Substitutions in a minibinder against the UPF0147 protein EF806_02545

The target was the UPF0147 protein EF806_02545 from Euryarchaeota, or possibly one domain of it.

Target sequence: MMSTKEETIRECVDIIEKIIADASVPKNIRRVVGEVRSNILDESKDIPMRATMAISLLEEISSDSNMPLPTRTKIWEVISLLETISVD

The site was a mostly helical surface, with the target's nonpolar L69, P70, W76 and I79 lying among its polar T73 and S80 and acidic E59, E77 and E83. A loop from S86 to D88 lay at one end. The 89-residue binder met this surface mainly through helix 2, with some contact from helix 1.

Starting binder: MTRAERIAFLRVKIAGVVAEIEKSTREGAEAKVKLPRVQREHAELVKSPEGGKEAVRTTKEDIELYKILRAAQEQLAKHRQQKLAAALA

Predicted complex (target, then binder):
Amino acid sequence: MMSTKEETIRECVDIIEKIIADASVPKNIRRVVGEVRSNILDESKDIPMRATMAISLLEEISSDSNMPLPTRTKIWEVISLLETISVD
Amino acid sequence: MTRAERIAFLRVKIAGVVAEIEKSTREGAEAKVKLPRVQREHAELVKSPEGGKEAVRTTKEDIELYKILRAAQEQLAKHRQQKLAAALA
């Protein structure tokens, strides 16, 4: 049985992998999102730590004017999900 | 931890949450402004006999994306406000 936090992580990873696989997304954005994926899946850190680090990375690229709207929407969906697991 | 150190720690934590809230508010304002603009653009394109089907489809897709974006940013802001309320209690 997966916890609610683990379900949230899976949902985030699913969204993120769609961004990484989308060749229309600028390379710099795909690279940062790849780093986010690595942070979210890093079991050497607790879940709140992973979420906090991932949010920070995503917010750094969230202002990029070259980000396509579908990608921007996905980024903010992920940020919102991660915020729910960033505490405790 | 001394009482002074504990107070300083709480002040930093609260300031961090306030900064998060200000950022969420600023970024959420974009979707609130852009959504009605794109809705008006779509309505004008639909009325034009020479408005392209592509433009009508594209603006309709943008409307749906901005609605999702707005919802995500609103939920984020709500959670951060709850964090602040908890920290001040």
């Amino acid at each position: 049985m997966m916890s609610t936090k683990e379900e949230t992580i899976r949902e985030c990873v699913d969204i993120i992998e769609k961004i990484i696989a989308d060749a229309s997304v600028p390379k710099n954005i795909r690279r940062v999102v790849g780093e986010v994926r690595s942070n979210i899946l890093d079991e050497s850190k607790d879940i709140p730590m992973r979420a906090t680090m991932a949010i920070s990375l995503l917010e750094e690229i969230s202002s990029d004017s070259n980000m396509p709207l579908p990608t921007r929407t996905k980024i903010w969906e992920v940020i919102s999900l991660l915020e729910t697991i960033s505490v405790d | 931890m001394t009482r002074a150190e504990r107070i300083a720690f709480l002040r930093v934590k609260i300031a961090g949450v306030v900064a998060e809230i200000e950022k969420s508010t600023r970024e959420g304002a974009e979707a609130k402004v852009k959504l009605p603009r794109v809705q008006r653009e779509h309505a004008e394109l639909v009325k034009s006999p020479e408005g392209g089907k592509e433009a009508v489809r594209t603006t309709k897709e943008d409307i749906e994306l901005y609605k999702i974006l707005r919802a995500a940013q609103e939920q984020l802001a709500k959670h951060r406000q709850q964090k602040l309320a908890a920290a001040l209690a």

All structures and outcomes were computed, and none was measured. Each trial was compared with the parent, the best design up to that point.

Trial 1. Introducing K83Y was predicted to impair binding severely. The binder's K83, on helix 2, had formed a salt bridge with the target's E83 and rested against its V87. The tyrosine variant could not be placed reliably, suggesting that this acidic end of the site suited a flexible cation better than a neutral ring.

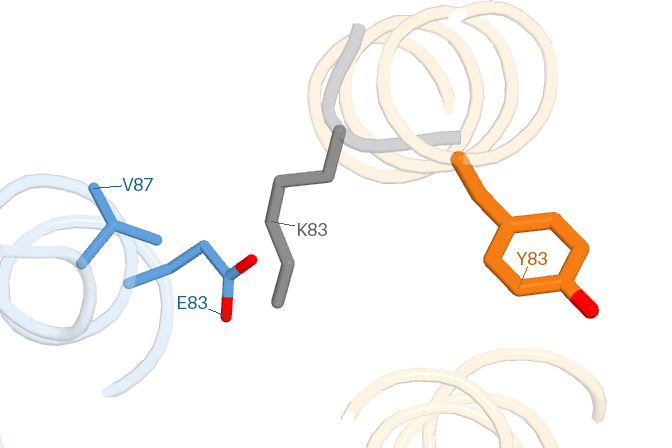
K83Y overlaid on the parent's pose near target E83 and V87, with the old side chain gray, the new one orange and target residues blue. These views use one predicted model apiece and draw its polar contacts as dashes; the text follows the consensus of the predictions, so the two can differ.

Trial 2. Edited by E20R, D62Y and K83Y, the binder was expected to bind far less strongly. E20R removed a negative charge near the target's E83, and D62Y put a ring where aspartate had touched the target's L69. Both were chemically plausible, but they did not rescue K83Y, and the binding position was again uncertain.

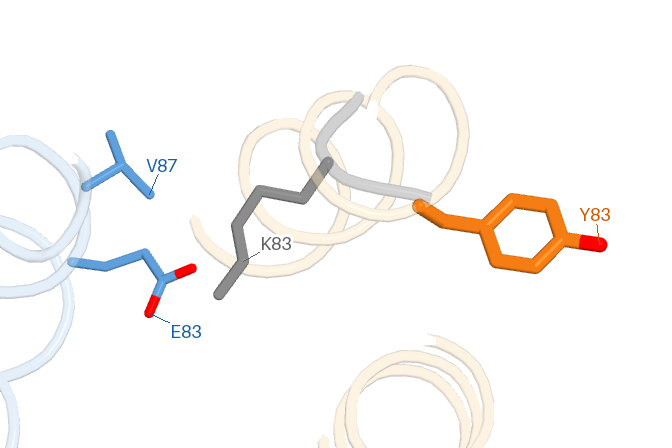
K83Y overlaid on the parent's pose, with target E83 and V87.

Trial 3. The L69F, A72R and Q75L mutant looked like a large step backward in predicted binding. The binder's L69 had lain against target T73 and W76, its A72 against W76 and E77, and its Q75 had only grazed S80. No dependable arrangement emerged. Crowding by the larger side chains at 69 and 72 was a possible cause.

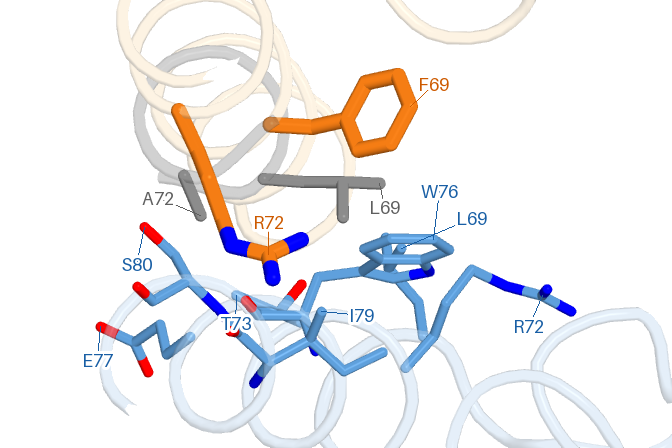
L69F and A72R overlaid on the parent's pose, with target residues including T73, W76, E77 and S80.

Trial 4. According to the prediction, E27L, L65V and Q73L made the binder much worse at holding the target. The binder's E27 and Q73 had both touched target W76, while its L65 covered target L69 and P70. Shorter, β-branched valine might have fitted poorly in the helix, but the model settled on no clear complex and the effects could not be separated.

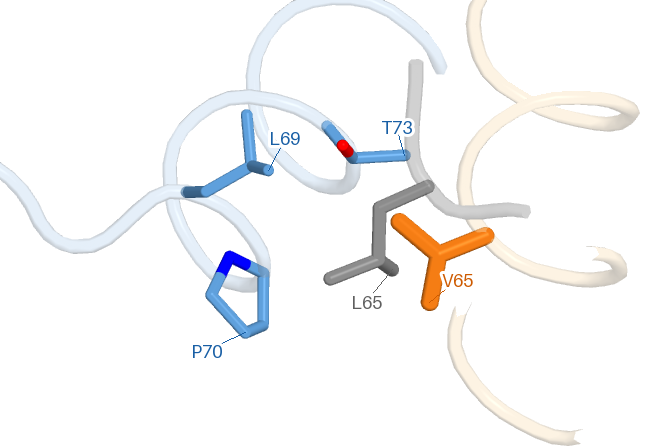
L65V with target L69, P70 and T73.

Trial 5. Judged against the parent, Q73L alone gave a far firmer predicted hold. Leucine met the target's W76 as glutamine had, although binder A72 lost its contact with that ring. A hydrocarbon side chain probably suited the indole better than a polar amide did. The result also pointed to E27L, L65V or the combination as the trouble in trial 4. This variant became the parent.

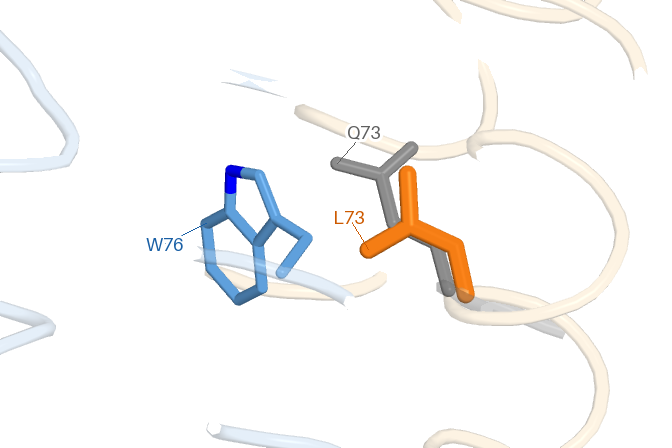
Q73L beside target W76.

Trial 6. Introducing E27K, L73Y and R80E was predicted to impair binding greatly. In the parent, binder E27 paired with target R72, and binder R80 with target E59 and E83. Reversing both charges would have turned attraction into repulsion, while tyrosine replaced the leucine on target W76. Any of these could have left the complex as poorly defined as it was.

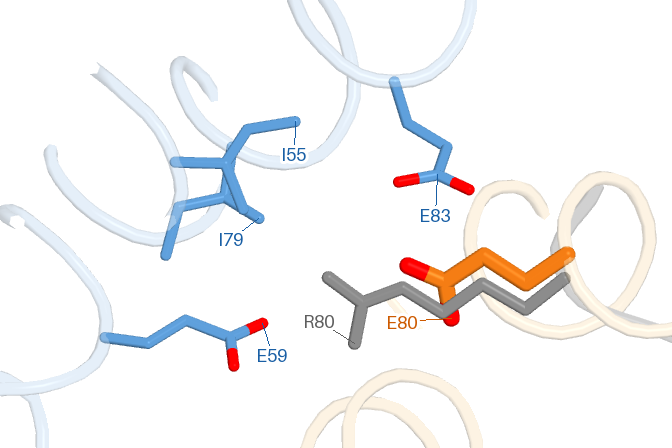
R80E overlaid on the parent's pose, with target I55, E59, I79 and E83.

Trial 7. With F9W, S48P and L69Q, the binder was expected to bind more strongly. Binder Q69 kept leucine's contacts with target T73 and W76 and added a hydrogen bond to T73. Neither position 9 in helix 1 nor position 48 in a loop touched the target consistently, before or after.

Helix 1 contacts also shifted. Binder K13 gained a salt bridge with target E59, and E20 left the like-charged target E83 and met W76. Against that, binder E27 lost target R72 and W76, and K23 came near the positive R72. No single substitution could be credited, and all three were carried forward.

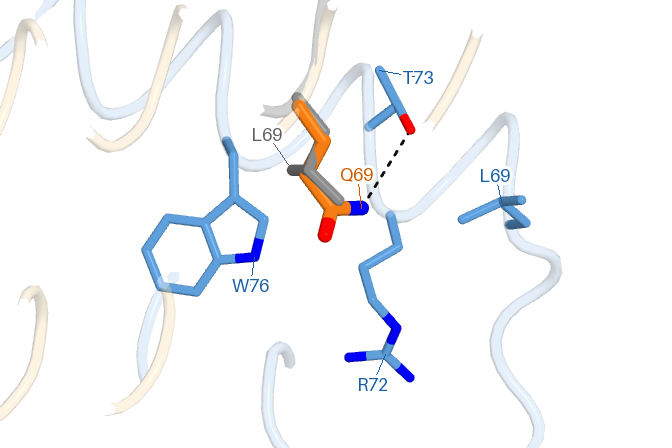
L69Q with target L69, R72, T73 and W76.

Trial 8. The L73I, L76F and K83P mutant looked like a major setback in the model, with no trustworthy placement. Binder L76 had nestled among target W76, I79, S80 and E83, where phenylalanine might not fit, and isoleucine reshaped the neighbor of W76 at position 73. Proline could distort helix 2 and could not reproduce K83's bonds to target E83 and S86.

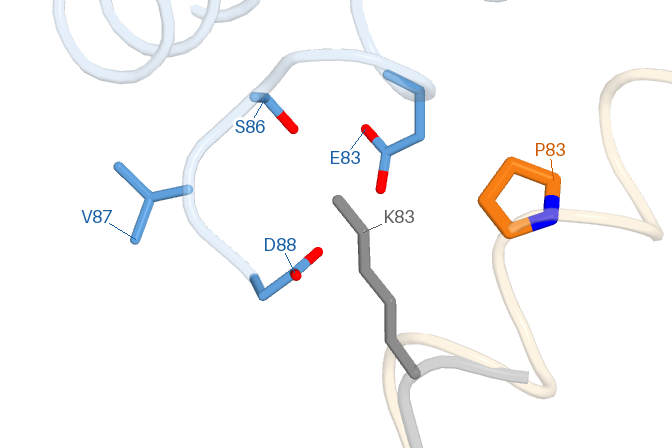
K83P overlaid on the parent's pose, with target E83, S86, V87 and D88.

Trial 9. E20R, E22A and L73Q were predicted to make the binder far worse at holding the target, and its position was unresolved. Binder E20 and L73 had both contacted target W76, whereas E22 had no lasting contact. Undoing the gain of trial 5 probably contributed, though the other substitutions may have too.

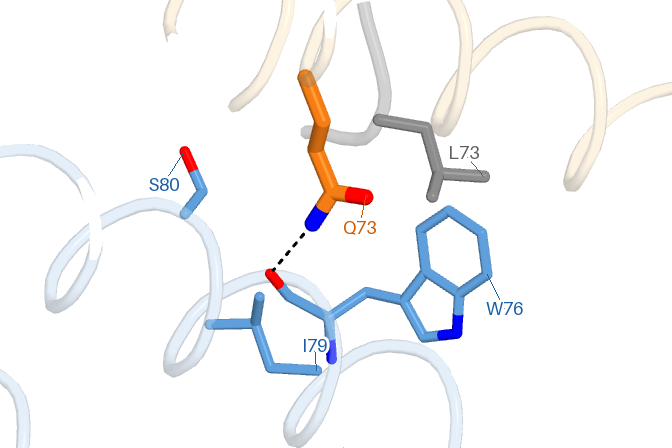
L73Q with target W76, I79 and S80.

Trial 10. Against the parent, the K13L, L73V and Q75R variant had a much looser predicted hold. Leucine could not keep binder K13's salt bridge to target E59, valine offered less reach toward target W76, and arginine added bulk near target S80. Without a credible model of the complex, these remained candidate explanations.

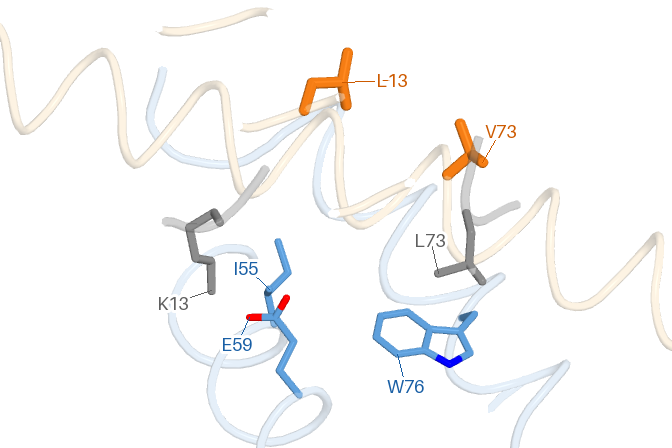
K13L and L73V overlaid on the parent's pose, with target I55, E59 and W76.

Trial 11. Together, S24V, I68T and L73Q sharply impaired computed binding and left the docking uncertain. Binder S24 had made no regular contact, but I68 had sat against target T73 and E77. Threonine at 68 and glutamine at 73 both reduced the nonpolar surface of helix 2, a likely reason for the loss.

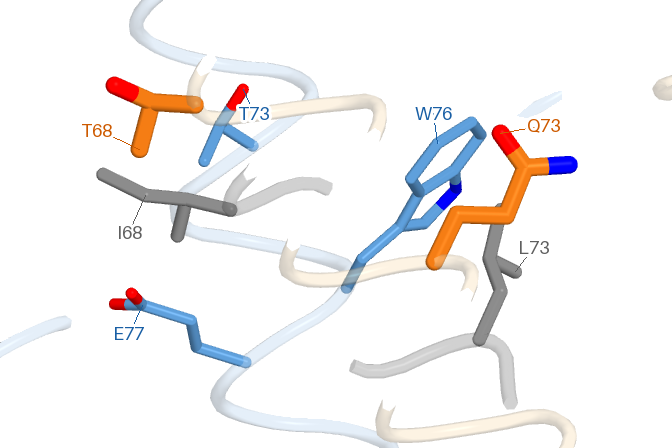
I68T and L73Q with target T73, W76 and E77.

Trial 12. Edited by Q75H alone, the binder was expected to bind far less strongly, and it could not be positioned with confidence. Its Q75 had only brushed the target's S80, so the contacts did not explain a loss of this size.

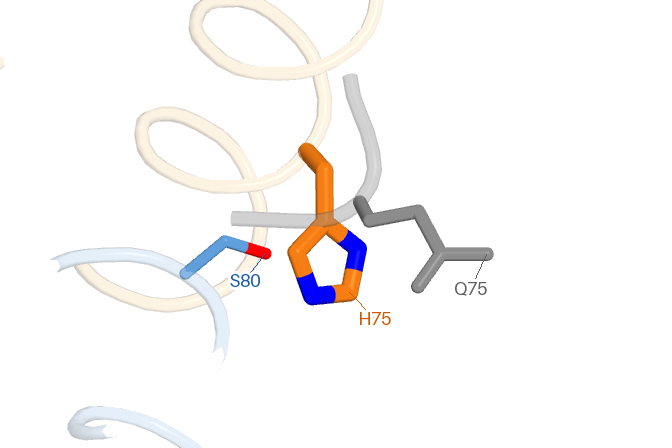
Q75H near target S80.

Trial 13. The L65H mutant looked like a large step backward in the prediction. Binder L65 had covered target L69, P70 and T73, with a backbone hydrogen bond to T73. The histidine variant had no well-defined bound state. A more polar ring may have been a poorer match for that patch, at least in this parent.

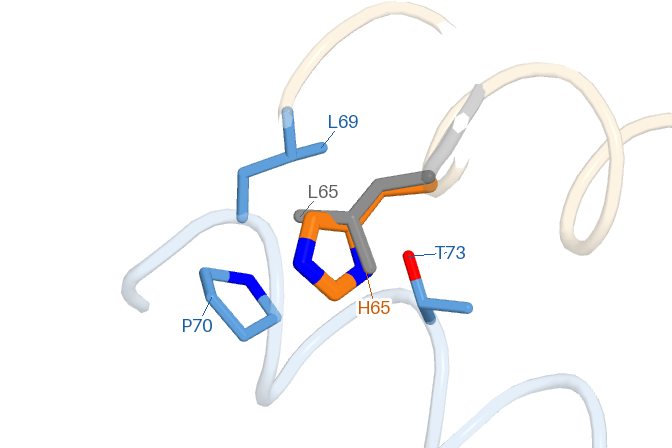
L65H with target L69, P70 and T73.

Trial 14. According to the prediction, E20L, L73F and K83R left the binder much worse at holding the target. The first two altered side chains touching target W76. Arginine kept the charge at binder 83, but perhaps not lysine's bonding geometry with target E83 and S86. The orientation was unreliable, and no culprit could be singled out.

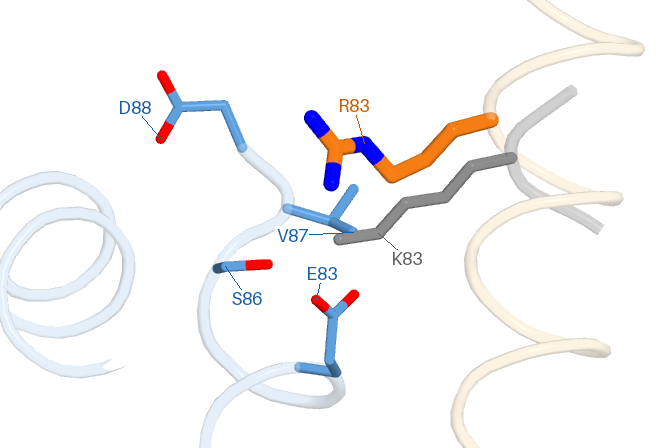
K83R with target E83, S86, V87 and D88.

Trial 15. Judged against the parent, the G51E, L65H and Q82E variant had a firmer predicted hold. Binder H65 kept the contacts with target L69 and P70 and the backbone hydrogen bond to T73, but no longer nestled against T73. Positions 51 and 82 had no persistent target contact in either design. Since L65H alone had fared badly, one or both glutamates evidently changed its context, perhaps by stabilizing helix 2, though the contacts did not show how. All three were retained in the new parent.

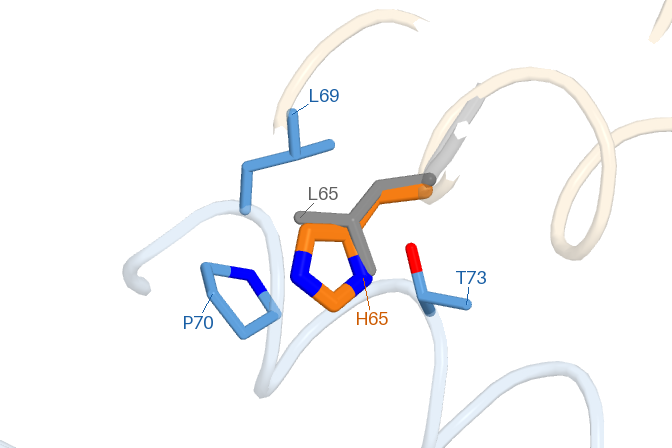
L65H in the three-substitution variant, with target L69, P70 and T73.

Trial 16. Introducing A72I was predicted to impair binding badly. Isoleucine still touched target W76 and E77, but alanine's backbone hydrogen bond to target S80 was gone. Binder H65 also lost its bond to target T73, I68 lost E77, and L76 lost S80, while Q69 gained a contact with target R72. The extra bulk appeared to wedge the helices apart.

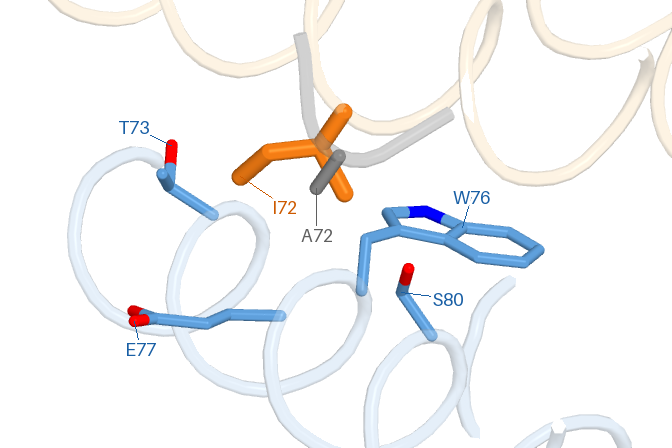
A72I with target T73, W76, E77 and S80.

Trial 17. With A72R, the binder was expected to bind far less strongly, and no convincing complex formed. Arginine might have paired with the target's E77, but the space alanine occupied seemed too tight for it. This agreed with trial 16 and could account for trial 3.

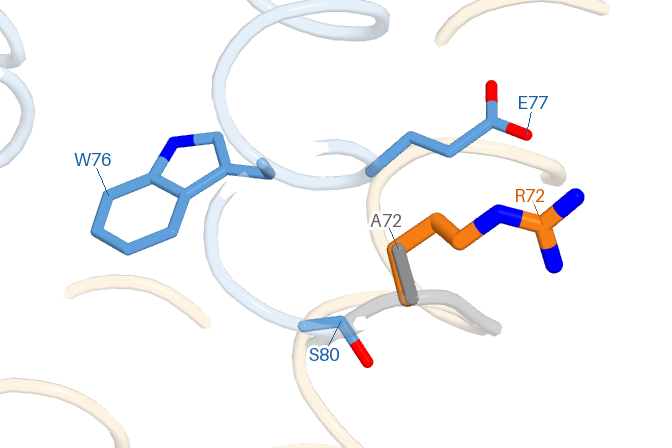
A72R with target W76, E77 and S80.

The best design came from trial 15 and carried F9W, S48P, G51E, L65H, L69Q, Q73L and Q82E. Its interface was modelled with confidence, and its predicted binding was far better than that of the starting binder.

Final binder: MTRAERIAWLRVKIAGVVAEIEKSTREGAEAKVKLPRVQREHAELVKPPEEGKEAVRTTKEDIEHYKIQRAALEQLAKHRQEKLAAALA

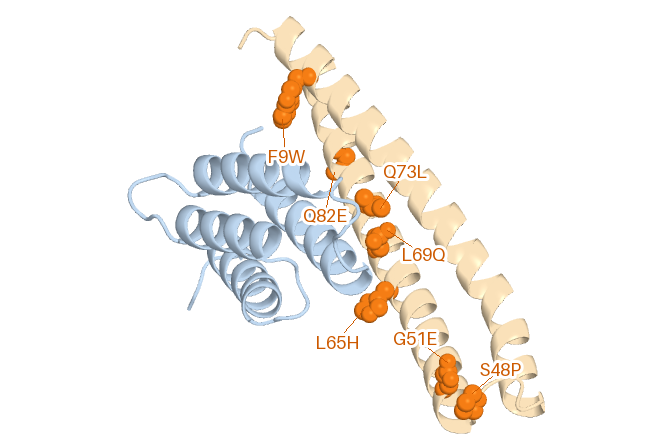
The final complex, with the target pale blue, the binder pale orange and side chains that differ from the start as orange spheres.

Overall, the predictions favored a helix lying close along the target's T73, W76 and S80. The clearest preferences were leucine at binder 73, against target W76, and small alanine at binder 72. Binder L76 and I68 supplied nonpolar contact on either side, and Q69, gained in a combination, offered a hydrogen bond to target T73. Binder 65 covered target L69 and P70, with histidine favored only alongside G51E and Q82E. The acidic target E59 and E83 were met by positive side chains at binder 13, 80 and 83, although only the last was tested alone.

The predictions disfavored bulk at binder 72, tyrosine at 83 and histidine at 75. Every variant that replaced L73 or removed one of those positive charges also fared much worse, though nearly all carried other substitutions as well.